A surface that mixes greasy and charged side chains poses an awkward problem: a binder has to cover the hydrocarbon without stranding the charges away from water. This nanobody faced such a site on a TIGR03899 family protein from Photobacterium, where leucine, isoleucine and methionine lie among lysine and arginine on mostly helical ground. All structures and binding outcomes here were computed, not measured.

Target, possibly a single domain: MTNKVESIDKPIENSRALGVLKTFTDSKNKMKSIAEKYAIDGEINNTQERTLKERLQVRLQKKQQQEQSNLEQIIKQAYNQCNDETARDPDPDWLVRFIEMAQQIHTPSMQKLWAKILKQEIIQPGSVSLRTLKILLSMTHREAALFQKSPDSYLLHW

Starting nanobody: EVQLVESGGGLVQAGGSLRLSCAASGFTSNDKVMYWYRQAPGKEREWVAAILPGGISFYADSVKGRFTISRDNSKNTVYLQMNSLKPEDTAVYYCNVKVYSESDTLESYWGQGTQVTVSS

In silico complex, binder last:
Amino acid sequence: MTNKVESIDKPIENSRALGVLKTFTDSKNKMKSIAEKYAIDGEINNTQERTLKERLQVRLQKKQQQEQSNLEQIIKQAYNQCNDETARDPDPDWLVRFIEMAQQIHTPSMQKLWAKILKQEIIQPGSVSLRTLKILLSMTHREAALFQKSPDSYLLHW
Amino acid sequence: EVQLVESGGGLVQAGGSLRLSCAASGFTSNDKVMYWYRQAPGKEREWVAAILPGGISFYADSVKGRFTISRDNSKNTVYLQMNSLKPEDTAVYYCNVKVYSESDTLESYWGQGTQVTVSS
Repeated sequence: MTNKVESIDKPIENSRALGVLKTFTDSKNKMKSIAEKYAIDGEINNTQERTLKERLQVRLQKKQQQEQSNLEQIIKQAYNQCNDETARDPDPDWLVRFIEMAQQIHTPSMQKLWAKILKQEIIQPGSVSLRTLKILLSMTHREAALFQKSPDSYLLHW
Repeated sequence: EVQLVESGGGLVQAGGSLRLSCAASGFTSNDKVMYWYRQAPGKEREWVAAILPGGISFYADSVKGRFTISRDNSKNTVYLQMNSLKPEDTAVYYCNVKVYSESDTLESYWGQGTQVTVSS
């Protein structure tokens, strides 16, 4: 009887056991991985057999599935937070905009926040403006790289 | 104009508590999302906590259960109550607000920061 003992203590086992960075990879492999994930690898995939139209359909389906999943996670959390409070009707225009933004929310921690916002809006409409939602949506962008301190501490002040 | 002034930082032993304050002026903070960030030496600035209009609060996983953000609208002031402090919490803590300008450009305003040092 032969046990397939994998003494793969080389790169992966050590990185898991010791907390070593395990996501390190070169830039071309990372770019290819991104392209495959979104079905946009047609100009860089040497074995590509799908047409442009077929790749487009795959990309759109993946996008729609992810967006649906994001919304369903947000709704599930909002529903589970409800405790039979008296509910009111949110502004329909607010709700349409909320749904459009919320479908882009991928991380579980942000989904939890957006669920809390939705619950608060049905309890007390007008608590969170659409402008506030836009600010929260942009938290995953590079706005931290363009921060400013008080005007008196401005290093770029000429 | 928009100004944020942090205070309440200091030196504290592990397991201790501190309460940071962020006094806002030049705007009314009660209808804004107010944030706390921190920056340890040699690290990138990281988000810590936020409080929305209406009182919803939200926390980074590393501080959840130990930190509480709150606001006092009568004083136009936001607080960060920090309990069960660890040496890893040592950082400069910044208050922040993000607003859209008249030109629909997202603008971010920061205080000067307050140092928190947690000794073991």

Numbering is sequential along each chain, not by an antibody scheme. Every substitution was in the binder, and each trial was compared with the baseline, the best design up to then.

## Trial 1: F58L, K98L

For predicted binding, F58L with K98L was detrimental. Phe58 in CDR2 had rested against target Leu113, while Lys98 in CDR3 grazed target Ile135. The variant could not be placed reliably, leaving the cause unclear.

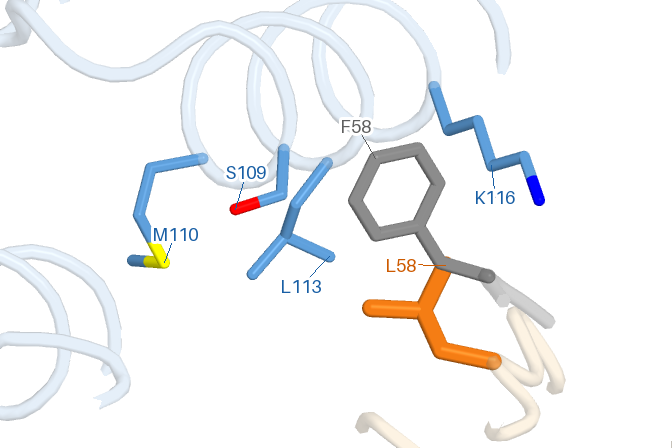
F58L near target Ser109, Met110, Leu113 and Lys116, with the old side chain gray, the new orange and target residues blue. Each close-up shows one of several predicted models, with close polar atoms joined by dashes; a bond that most other predictions lack is treated as absent in the text.

## Trial 2: Y35L, S57E, F58Q

Y35L, S57E and F58Q gave a better predicted binder and a new baseline. In CDR1, Leu35 kept tyrosine's contact with target Met139. Glu57 made a backbone hydrogen bond to target Lys116, which serine had only brushed. Gln58 still lay against target Leu113 but added hydrogen bonds to Lys116 and the Ser109 backbone, something phenylalanine's ring cannot do. The pose also shifted, so credit was shared.

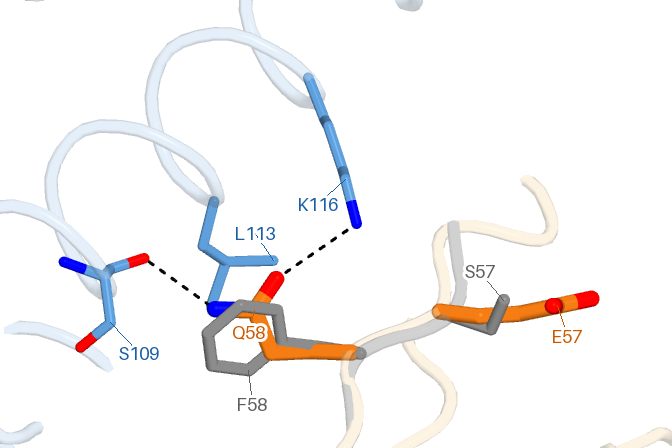
F58Q and S57E near target Ser109, Leu113 and Lys116, with the old binder overlaid on the new pose.

## Trial 3: I56T, E57R

The model's verdict on I56T with E57R was greatly impaired binding. No dependable pose emerged. Ile56 had covered target Lys116, Ile117 and Gln120. Threonine offers less hydrocarbon, and arginine at 57 would put positive charge near Lys116; either may have hurt.

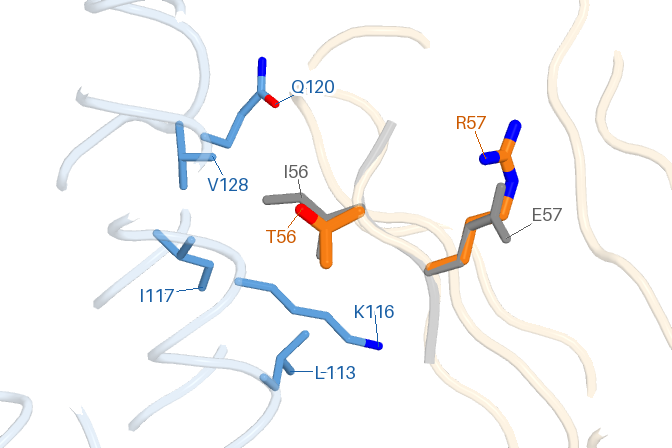
I56T and E57R overlaid on the earlier pose near target Leu113, Lys116, Ile117 and Gln120.

## Trial 4: Y59Q

Y59Q was predicted to benefit binding and was kept. Tyr59 in CDR2 had no steady contact and glutamine only skimmed target Ser109, so the gain was probably indirect. As the pose moved, framework Trp47 reached target Ser109 and Met110, and framework Arg45 formed a backbone-to-backbone hydrogen bond with target Glu143. Gln58 lost its bond to Ser109.

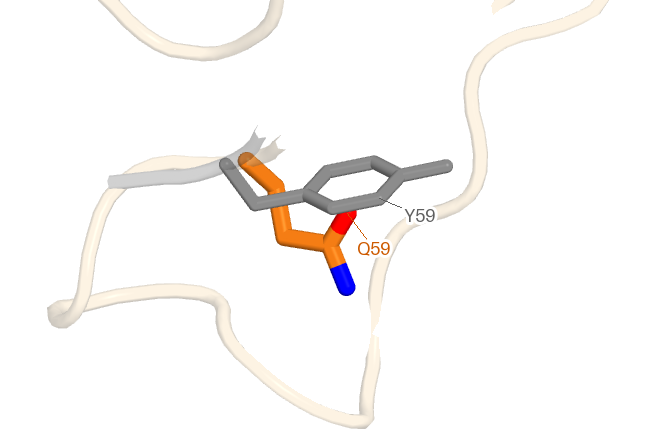
Y59Q, with the old binder overlaid on the new pose and no target residue close enough to draw.

## Trial 5: G54S, V99Q

G54S with V99Q made a far worse predicted binder. Neither Gly54 in CDR2 nor Val99 in CDR3 had steadily touched the target, and the variant's placement was uncertain, so contacts offered no explanation.

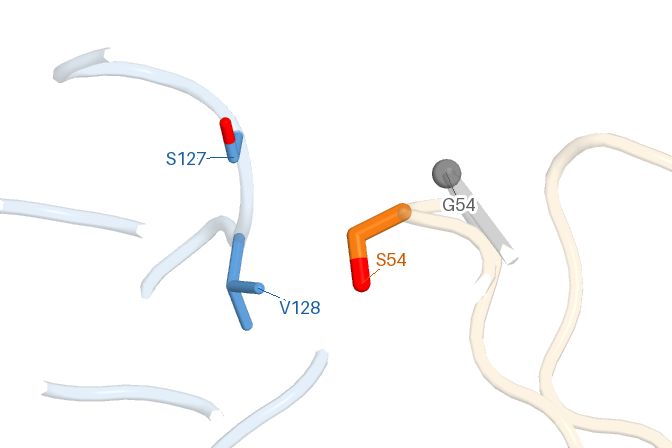
G54S overlaid on the earlier pose near target Ser127 and Val128.

## Trial 6: Y100F, D104W

Y100F with D104W came back with severely impaired computed binding. In CDR3, Tyr100 had leaned on target Arg131 and Ile135, while Asp104 formed a salt bridge with Arg131. Removing both hydroxyl and acid plausibly suited that arginine poorly, though there was no trustworthy pose to check.

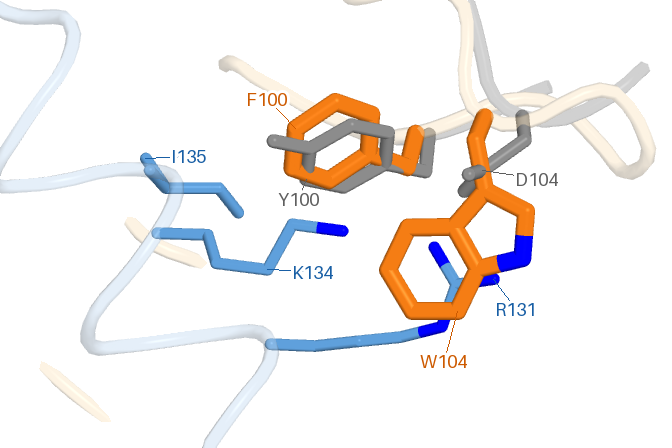
Y100F and D104W overlaid on the earlier pose near target Arg131, Lys134 and Ile135.

## Trial 7: V99Q

On its own, V99Q was detrimental to modelled binding. Glutamine gained a faint contact with target Ile135, but the pose shifted, breaking the backbone bonds from framework Arg45 and Trp47 to target Glu143 and His141. The decline was milder than in trial 5, suggesting G54S had added to the harm there.

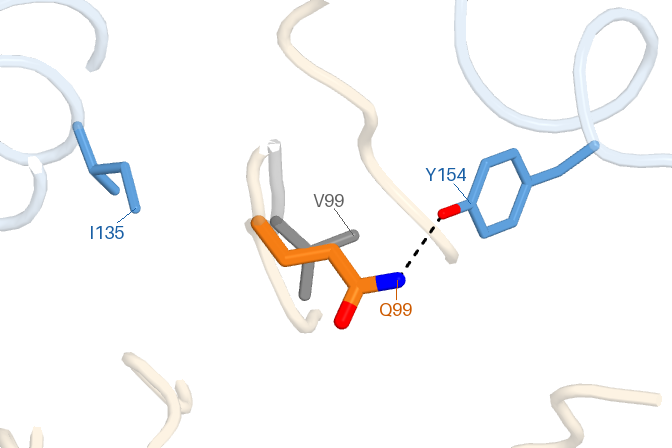
V99Q near target Ile135 and Tyr154, with the old binder overlaid on the new pose.

## Trial 8: I56T, Y100R

I56T with Y100R yielded a much worse predicted binder. The model found no convincing placement. Besides trimming the side chain over target Ile117, the pair replaced a ring with a cation beside target Arg131, where repulsion was plausible.

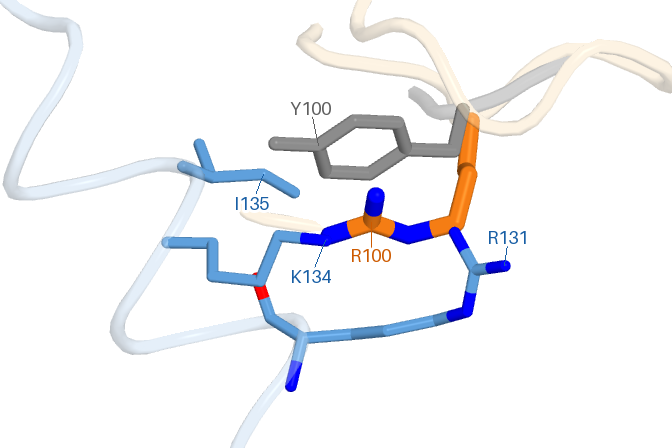
Y100R overlaid on the earlier pose near target Arg131, Lys134 and Ile135.

## Trial 9: E57Q, Y100E, D104E

For E57Q, Y100E and D104E, the computed verdict was heavily impaired binding. Gln57 kept the backbone bond to target Lys116. Glu100 formed salt bridges with target Arg131 and Lys134 but gave up Ile135, and Glu104 lost the aspartate's bridge. The framework's backbone bonds also broke as the pose moved. New charge pairs apparently could not cover those losses.

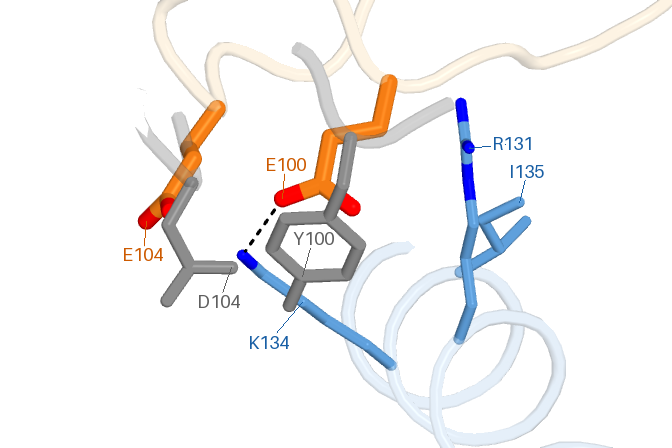
Y100E and D104E near target Arg131, Lys134 and Ile135.

## Trial 10: K32G, V99Q

K32G with V99Q proved beneficial in the prediction, and both were carried forward. Each new residue merely grazed target Ile135, but Asp31 in CDR1 gained hydrogen bonds to target Ser129 and Thr132 and a contact with Arg131. Since V99Q alone had hurt this same baseline, K32G made the difference, perhaps by letting the loop settle closer.

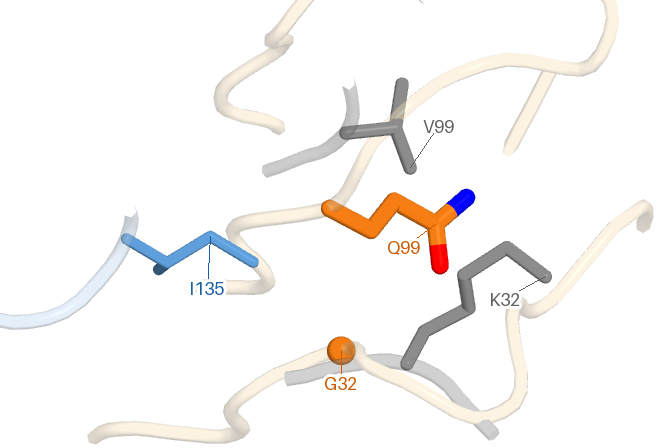
K32G and V99Q near target Ile135.

## Trial 11: L52H, S108Y

L52H with S108Y produced a far worse predicted binder, with no reliable pose. Leu52 in CDR2 had nestled among target Leu113, Ile117, Val128, Thr132 and Leu136, a largely greasy patch likely to suit histidine poorly. Ser108 in CDR3 had touched target Trp158, so added bulk there was also suspect.

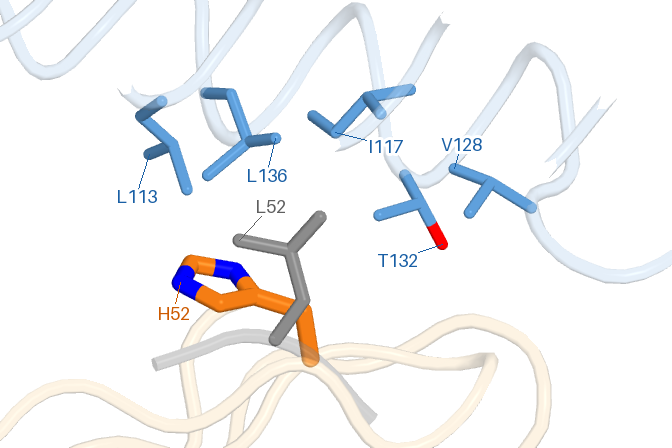
L52H near target Leu113, Ile117, Val128, Thr132 and Leu136.

## Trial 12: V33F, Y100I

V33F with Y100I was predicted to impair binding greatly. Ile100 retained tyrosine's contacts with target Arg131 and Ile135. In CDR1, Val33 had touched target Ile135 and Leu136, whereas phenylalanine reached only Leu136. The ring may have wedged the surfaces apart: binder Leu35 left target Met139, and framework Tyr37 lost target Glu143.

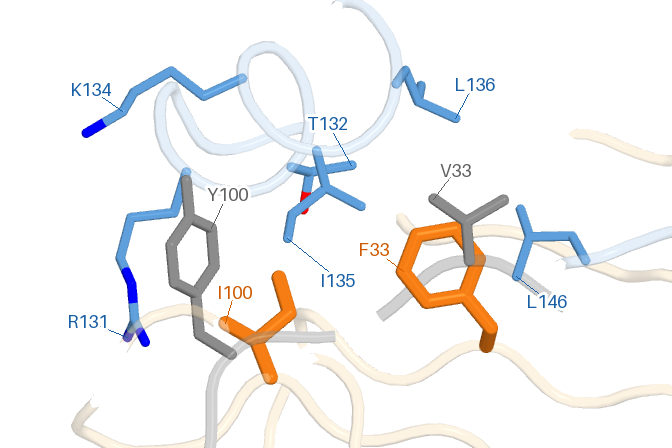
Y100I and V33F near target Arg131, Lys134, Ile135 and Leu136.

## Trial 13: G32Y, L52Y, E107N

For modelled binding, G32Y, L52Y and E107N were strongly detrimental. Tyr32 made no steady contact, nor did either residue at 107 in CDR3. Tyr52 kept target Leu113 and Leu136 but lost Ile117, Val128 and Thr132, suggesting that a flat ring fitted this patch less well than branched leucine.

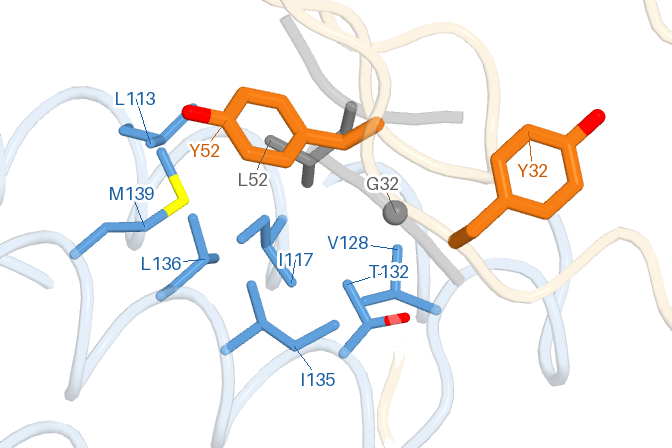
L52Y and G32Y near target Leu113, Ile117, Val128, Thr132, Ile135 and Leu136.

## Trial 14: G32E, E57F

G32E with E57F left predicted binding about the same, and the baseline stood. Glu32 brushed target Ile135 as glycine had. Phe57 lost the salt bridge that glutamate had by then formed with target Lys116, but kept the backbone bond. The bridge therefore looked dispensable, unless G32E compensated.

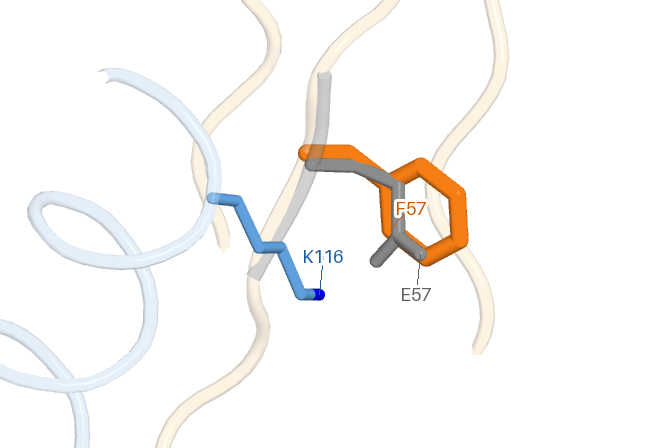
E57F near target Lys116.

## Trial 15: G32I, Q58F, E107Y

The computed verdict on G32I, Q58F and E107Y was a badly impaired binder. Ile32 and Tyr107 found no steady partners. Phe58 held only target Leu113, giving up glutamine's contacts with Ser109 and Lys112 and its hydrogen bond to Lys116. This echoed trial 2, again without isolating position 58.

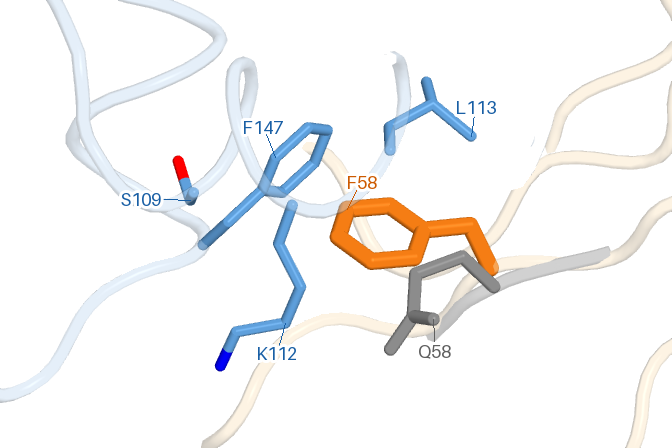
Q58F near target Ser109, Lys112 and Leu113, with the old binder overlaid on the new pose.

## Trial 16: G32R

G32R was expected to weaken binding. Arginine made no steady contact, and neighboring Asp31 lost its backbone bond to target Thr132 and its contact with Arg131, despite new polar contacts from CDR3. With lysine's removal helpful and glutamate apparently tolerated, positive charge seemed a likelier culprit than size alone.

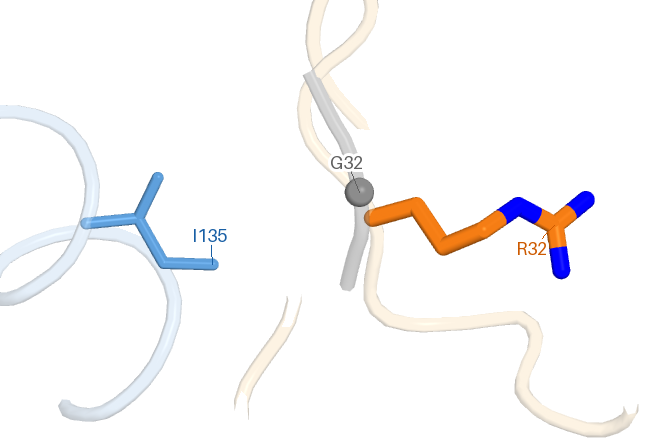
G32R near target Ile135.

## Trial 17: P53G, G54S

P53G with G54S gave a better predicted binder and became the baseline. Gly53 dropped proline's light touch on target Thr132, Ser54 skimmed target Ser127 and Val128, and binder Leu52 lost target Leu113. These contacts did not explain the gain. Removing the rigid proline may have let CDR2 accommodate a serine that seemed harmful in trial 5.

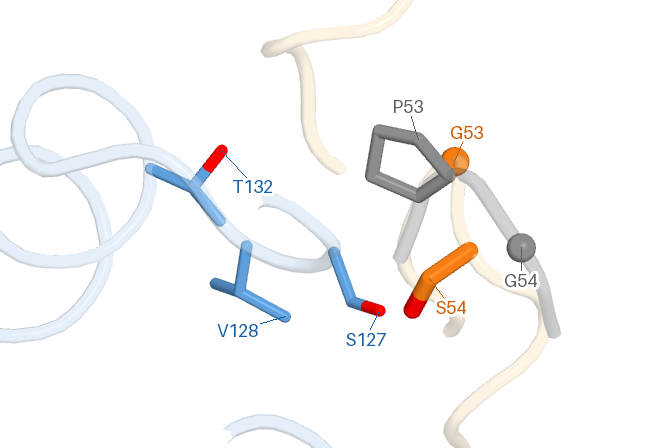
G54S and P53G near target Ser127, Val128 and Thr132.

## Trial 18: L35D, Y100W

L35D with Y100W was sharply detrimental to predicted binding, and the pose was unresolved. Leu35 had lain against target Met139, where burying an acid would probably be costly. Tryptophan may also have crowded tyrosine's place against target Arg131, Lys134 and Ile135.

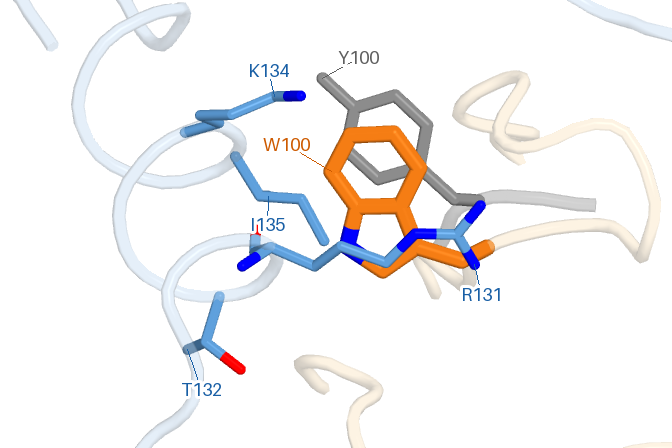
Y100W overlaid on the earlier pose near target Arg131, Thr132, Lys134 and Ile135.

## What the target wants

The best design came from trial 17 and carried K32G, Y35L, P53G, G54S, S57E, F58Q, Y59Q and V99Q. Its predicted binding was far better than the start's, with a confidently modelled interface.

Final nanobody: EVQLVESGGGLVQAGGSLRLSCAASGFTSNDGVMLWYRQAPGKEREWVAAILGSGIEQQADSVKGRFTISRDNSKNTVYLQMNSLKPEDTAVYYCNVKQYSESDTLESYWGQGTQVTVSS

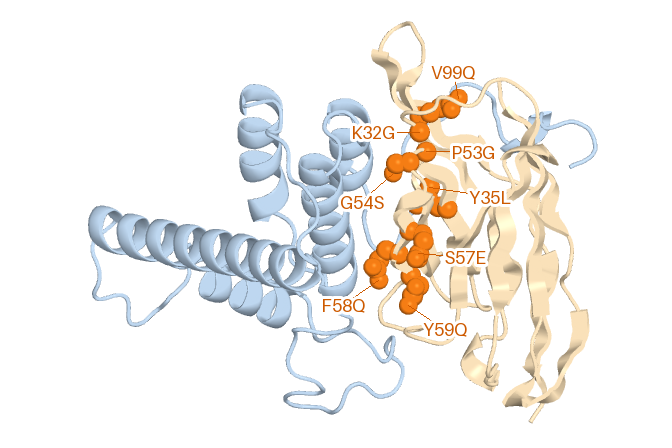
The final complex, target pale blue and binder pale orange, with side chains that differ from the start as orange spheres.

The predictions favored compact hydrophobic side chains at the center: binder Val33, Leu35, Leu52 and Ile56 over target Ile117, Val128, Ile135, Leu136 and Met139. Around them, they favored polar partners: Gln58 for target Lys116, Asp31 for target Ser129 and Thr132, and Tyr100 with Asp104 for target Arg131. The framework contributed too, through Tyr37, Arg45 and Trp47 along target Met139, His141 and Glu143.

They disfavored positive charge at binder position 32, larger rings at 33 and 52, an acid at 35, threonine at 56 and every tested replacement of Tyr100. Only the first was tested alone, so the others remain suspicions drawn from combined substitutions.